Student: A histidine in one of the target's loops has two aromatic rings of the starting antibody Fv resting against it. The target is a putative pterin-4-alpha-carbinolamine dehydratase from an unclassified Limnohabitans.

Target: MSNDLLSTDQVEDCLKNLHQWTCNFSDLYISKVWRFESYQTAIAMLVKVSELADRQNHHPEITSSYTQVRIKLWTHDAQGLTRKDFELAKAIDQLVEQEFLPTK

Starting antibody: VH: QVQLVQSGAEVKKPGASVKVSCRASGYTITNYLISWVRQAPGQGLEWMGWIFPNGDIKDYSQKLQGRVTMTTDTSTNTVYMELRTLQSDDTAVYYCARDTFDGESSYFFYPMGVWGQGTTVTVSS VL: DVVMTQSPLSLPVTLGQPASISCRSSQSLLYSSGKNFLNWFQQGPGQSPRRLIYKASDRSSGVPDRFSGSGSGTDFTLKISRVEAEDVGVYYCMQDFTSRYTFGGGTKVEIK

Predicted complex (target, then binder):
Amino acid sequence: MSNDLLSTDQVEDCLKNLHQWTCNFSDLYISKVWRFESYQTAIAMLVKVSELADRQNHHPEITSSYTQVRIKLWTHDAQGLTRKDFELAKAIDQLVEQEFLPTK
Amino acid sequence: QVQLVQSGAEVKKPGASVKVSCRASGYTITNYLISWVRQAPGQGLEWMGWIFPNGDIKDYSQKLQGRVTMTTDTSTNTVYMELRTLQSDDTAVYYCARDTFDGESSYFFYPMGVWGQGTTVTVSS
Amino acid sequence: DVVMTQSPLSLPVTLGQPASISCRSSQSLLYSSGKNFLNWFQQGPGQSPRRLIYKASDRSSGVPDRFSGSGSGTDFTLKISRVEAEDVGVYYCMQDFTSRYTFGGGTKVEIK
């Protein structure tokens, strides 16, 4: 199930539960960009995402540009989107909210 | 002071294209998402899409997918919206709007905090 | 796409009286941090829209404290405690929980 290629309807259902992740349906990946207050914060987030990716044994494409970090996710072996992509996307969102945004 | 200044009004015939510009001042466009929103006469606001300035991350409304293209020119600090295959029901005021950064409450960017003045596009035969 | 439903469509009010506008979302806008991705915009006659409220309840800079937002999940309310002449216009809710933003249909506030 988690390694099976998701249908378009399944992808749209998964996206409803993620904050501002987009899907490229032509190339079959999801992506999101974050903007941080400083370069050092952006790099720190990138390092934490890399640790999370290793724990899930699922690795995104990460692009860092100054205070911005972009993450793209797809399952290479499936040549598209699987539940692993959405599991990692959700985990990344939680990581950022817990460790890189101040509590009120 | 952050400002978004849009290009002037346009009159087009059905089937033509329009390209509206949104020039930013007081900041560099690379760090902020720009949305385009339109409003037909007497109607509500309709979100058209957004672009993140590097040009490879964007999303469009499902209704306009295939007819709209958003691009940036960082050398002129300008965002563009092009709408193709115009019909009379594309007559509207077109707005660009930038997100804002709220460093005190959440360190997040929140949508459409700064708006352009609007560009009237009239499509008539 | 997420459907945003506003009520009422038209709201005639008397100056100095309260006004209340409802917005309902077809899916929850509440995310894990407790944040609601719901915004309120005001558009006066002949003017560009301006953002009043973000995160369901936070006022944008320069917005008077007579405007307040509340609600969570799928049901949200904008209140004006005492309507002033300058508050005439159309009010829109908008969700930014998903990557494709959607506006409500608008609520026209006008003085009786």

How should I read the steps?

Tutor: All structures and binding outcomes here are computed, and none is measured. Each step is compared with the working design, the best so far. Heavy and light denote the antibody's chains, each numbered sequentially.

Student: Tell me whether the light F37G variant gains or loses affinity for the target.

Tutor: It is predicted to lose affinity. Light Phe37 is one of the rings against that histidine, target His19. Glycine removes the ring, which probably leaves the histidine less well covered, though the variant's pose is too uncertain to say. Phenylalanine stays.

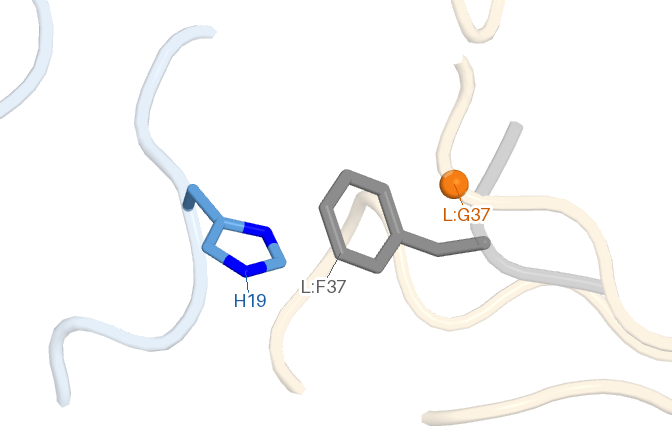
Light F37G beside target His19, with the old side chain gray, the new residue orange and the target blue. Dashes in these pictures mark polar contacts in a single prediction; a bond that most other predictions lack is treated as absent in the text.

Student: Does light D96L weaken the interaction?

Tutor: No, the predicted interaction tightens greatly, and the change is carried forward. Light Asp96 hydrogen-bonds to target Gln20 through both backbone and side chain, while leucine keeps only the backbone bond. Elsewhere, heavy Asn31 and Asn54 gain hydrogen bonds to target Arg35 and Ser65 respectively, and heavy Phe109 meets target Val33. Burying a charge is costly, so removing this one may let the whole interface settle better.

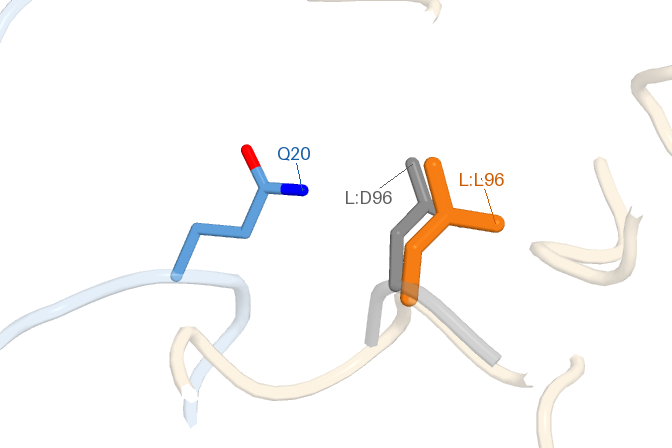
Light D96L beside target Gln20.

Student: Would you expect light S99D to help the antibody engage the target?

Tutor: No, it is expected to hinder engagement severely, so serine stays. Light Ser99 lies against target Gln20 and hydrogen-bonds to the backbone of target Trp21. The aspartate variant cannot be placed reliably. A charged group unable to donate a hydrogen bond may be a poor substitute for that hydroxyl.

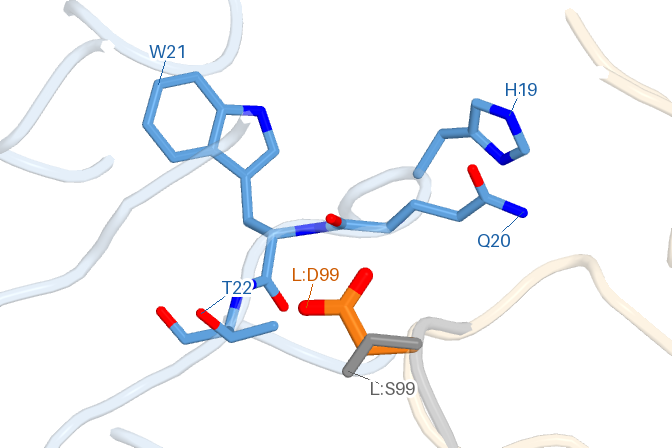
Light S99D, laid onto the earlier pose, with target His19, Gln20, Trp21 and Thr22.

Student: Is binding diminished in the heavy F109H variant?

Tutor: Yes, predicted binding falls sharply, and the change is dropped. Heavy Phe109 rests on Val33 and Arg35 in a target strand. Histidine is smaller and more polar, so it plausibly covers them less well, but there is no trustworthy pose to confirm that.

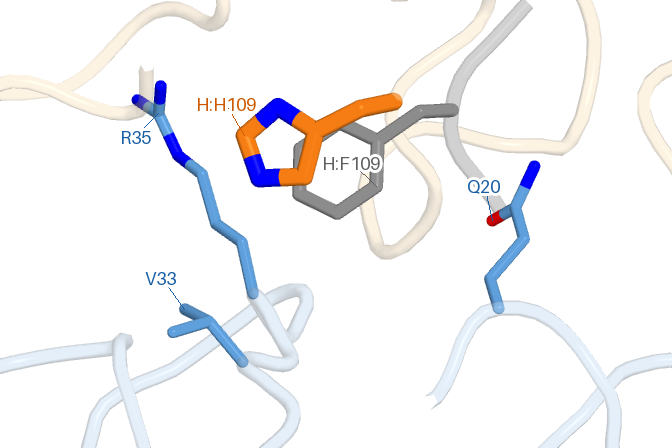
Heavy F109H with target Gln20, Val33 and Arg35.

Student: Do heavy M112L and light S33E together weaken binding?

Tutor: No, modelled binding looks unaffected, and neither is kept. Heavy position 112 has no consistent target contact with either side chain. Light Ser33 touches and hydrogen-bonds to target Glu97, and glutamate gives that up. Meanwhile light Ser32 gains a hydrogen bond to the same residue, and heavy Tyr107 pairs backbones with target Arg35, perhaps compensating.

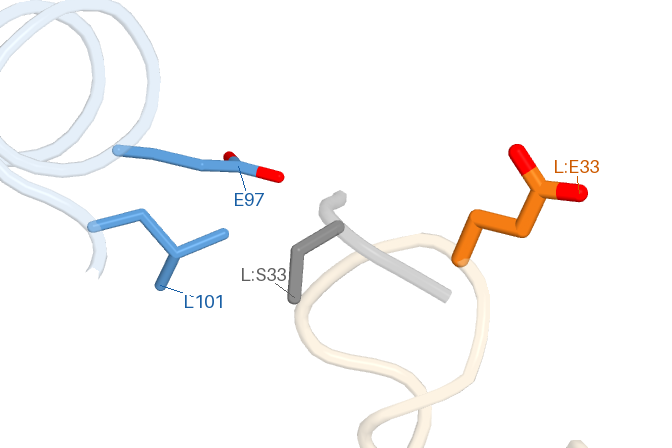
Light S33E with target Glu97 and Leu101.

Student: Does the light S99V variant gain or lose affinity?

Tutor: It loses affinity in the prediction, so serine remains. Valine touches target Gln20, Trp21 and Thr22 but lacks serine's hydrogen bond to the Trp21 backbone. Hydrogen bonds from heavy Asn54 to target Ser65 and from light Gln27 to target Lys16 also disappear. Taken with the aspartate result, this suggests the position suits a small, neutral hydrogen-bond donor.

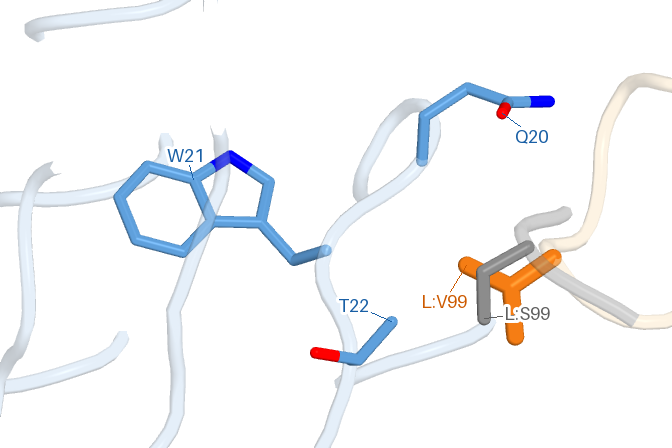
Light S99V with target Gln20, Trp21 and Thr22.

Student: Does heavy G55F weaken the interaction?

Tutor: No, the computed interaction tightens, and phenylalanine joins the working design. Heavy Gly55 only grazes target Arg70, whereas the ring spreads over target Val33, Thr63, Ser65, Gln68, Val69 and Arg70. Nearby, heavy Ile57 trades target Arg70 for Ser31. The gain probably comes from covering the face of these strands, where even polar side chains offer carbon atoms to lie against.

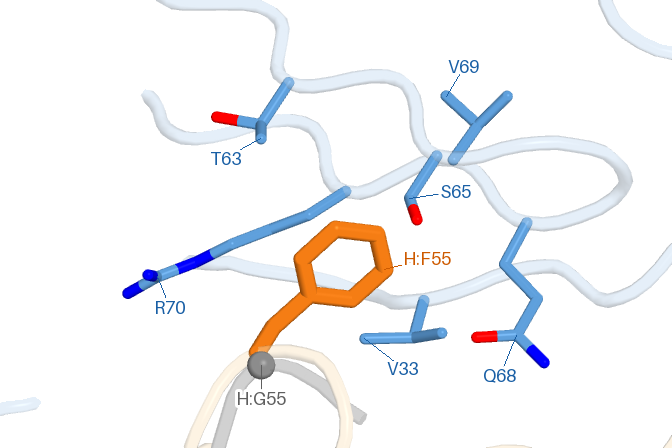
Heavy G55F with target Val33, Thr63, Ser65, Gln68, Val69 and Arg70.

Student: Would you expect heavy T30N to help engagement?

Tutor: No, predicted engagement seems unaffected, and threonine stays. Both side chains merely brush target Gln68, so there is apparently little to gain or lose.

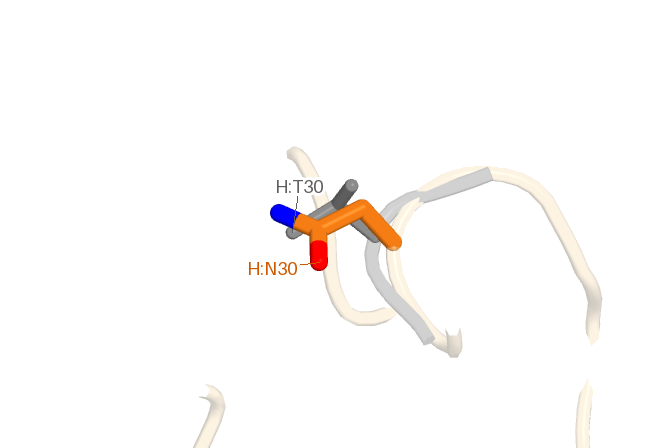
Heavy T30N, with no target residue near enough to draw.

Student: Is binding diminished in the heavy E104K variant?

Tutor: No, it is predicted to be undiminished, though no better, so the change is not kept. Heavy Glu104 skims target Glu37 and Thr103, while lysine skims target Pro102, and light Ser32 loses its hydrogen bond to target Glu97. Tolerance of a charge reversal suggests a position facing mostly water.

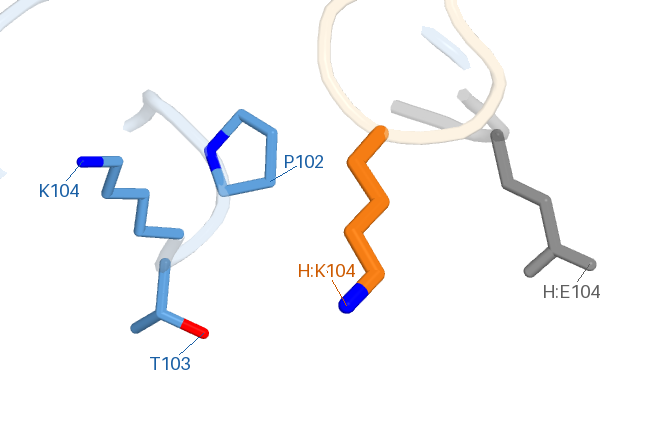
Heavy E104K, with the old antibody laid onto the new pose, near target Pro102, Thr103 and Lys104.

Student: Do heavy L33D and light L96S weaken binding?

Tutor: No, computed binding looks about the same, and the working design keeps both leucines. Heavy Leu33 hardly reaches target Arg35, whereas aspartate forms a salt bridge with it. Light Ser96 retains the backbone bond to target Gln20, and heavy Phe109 loses touch with target Val33. The two changes could each be neutral, or they could cancel.

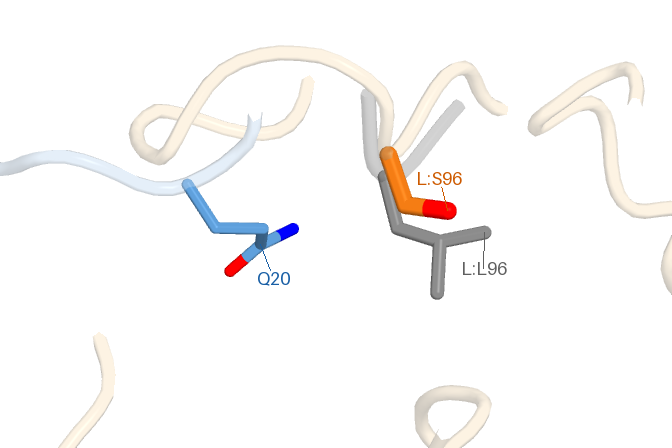
Light L96S beside target Gln20.

Student: Tell me whether heavy F55V with heavy D102G gains or loses affinity.

Tutor: The pair loses predicted affinity and is set aside. Heavy Val55 still meets target Val33 and Arg70 but no longer reaches Thr63, Ser65, Gln68 or Val69. Heavy position 102 makes no lasting contact before or after. Losing the ring is the likelier cause, although glycine could also loosen its own loop.

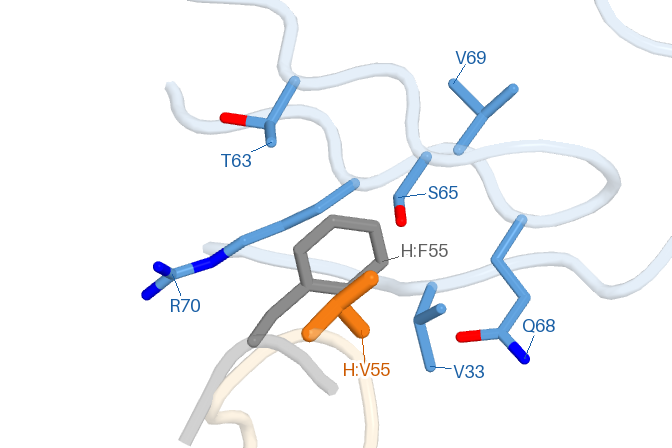
Heavy F55V with target Val33, Thr63, Ser65, Gln68, Val69 and Arg70.

Student: Do heavy I57E and heavy Y107V weaken the interaction?

Tutor: No, the modelled interaction tightens, and both are carried forward. Heavy Ile57 lies against target Ser31 and Val33. Glutamate keeps the Val33 contact, hydrogen-bonds to Ser31 and forms a salt bridge with target Arg70, which also gains a bond from the backbone of heavy Phe55.

Heavy Val107 keeps tyrosine's contacts with target Trp34, Phe36 and Leu101 but gives up Val96 and Phe100, including a hydrogen bond to the latter's backbone. The new charge pair is an appealing explanation, but neither change is tried alone, so neither can take the credit.

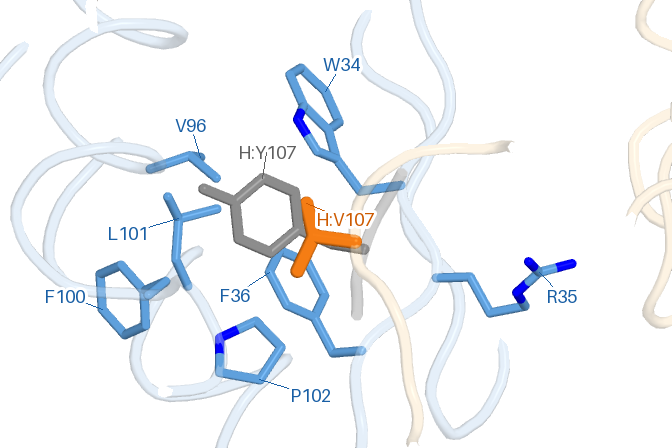
Heavy Y107V with target Trp34, Arg35, Phe36, Val96, Phe100, Leu101 and Pro102.

Student: Would you expect heavy S105G to help engagement?

Tutor: No, engagement seems unaffected in the prediction. Neither residue keeps in contact with the target, and serine stays.

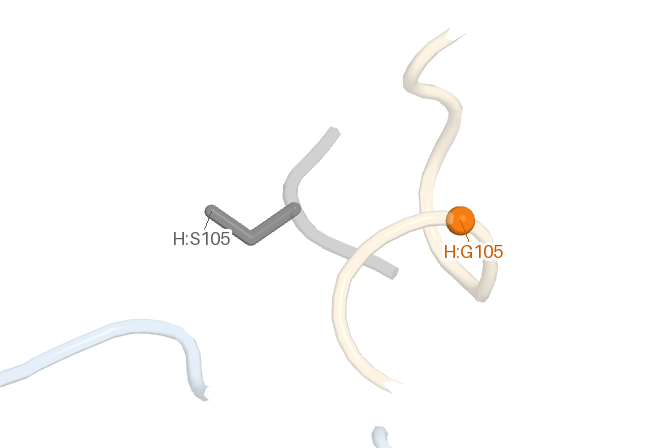
Heavy S105G, with the old antibody laid onto the new pose and no target residue near enough to draw.

Student: Is binding diminished in the heavy E104D variant?

Tutor: No, predicted binding is about the same, so glutamate stays. Heavy Glu104 now has no settled target contact, and the shorter aspartate only grazes target Pro102. As with lysine, the position appears indifferent.

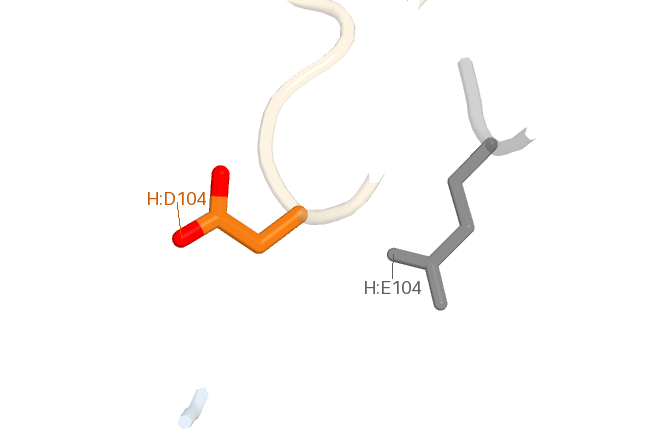
Heavy E104D, with the old antibody laid onto the new pose and no target residue near enough to draw.

Student: Which design comes out best overall?

Tutor: The one carrying light D96L with heavy G55F, I57E and Y107V. It is predicted to bind far better than the start, and its interface is modelled with confidence.

Final antibody: VH: QVQLVQSGAEVKKPGASVKVSCRASGYTITNYLISWVRQAPGQGLEWMGWIFPNFDEKDYSQKLQGRVTMTTDTSTNTVYMELRTLQSDDTAVYYCARDTFDGESSVFFYPMGVWGQGTTVTVSS VL: DVVMTQSPLSLPVTLGQPASISCRSSQSLLYSSGKNFLNWFQQGPGQSPRRLIYKASDRSSGVPDRFSGSGSGTDFTLKISRVEAEDVGVYYCMQLFTSRYTFGGGTKVEIK

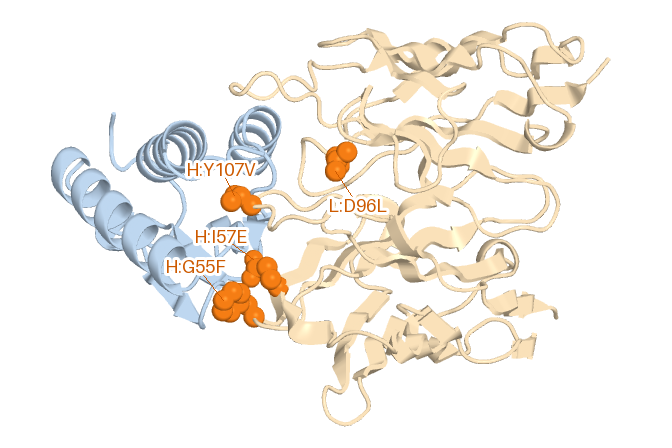
The whole final complex, with the target pale blue, the antibody pale orange and side chains that differ from the start as orange spheres.

Student: What does this target want from a binder?

Tutor: The predictions favor aromatic cover in three places: heavy Phe55 across the target's strands, heavy Phe109 on target Val33 and Arg35, and light Phe37 on target His19. Near target Gln20, they favor an uncharged residue such as leucine at light 96 and a small hydroxyl at light 99, which in the final design hydrogen-bonds to target Thr22. As a pair, they favor heavy Glu57 facing target Arg70 and heavy Val107 on the hydrophobic patch of target Trp34, Phe36 and Leu101.

They argue against shrinking those rings, putting aspartate at light 96 or 99, or trading the hydroxyl of light Ser99 for valine's extra packing. The changes tried at heavy 30, 104 and 105, which scarcely reach the target, make little predicted difference.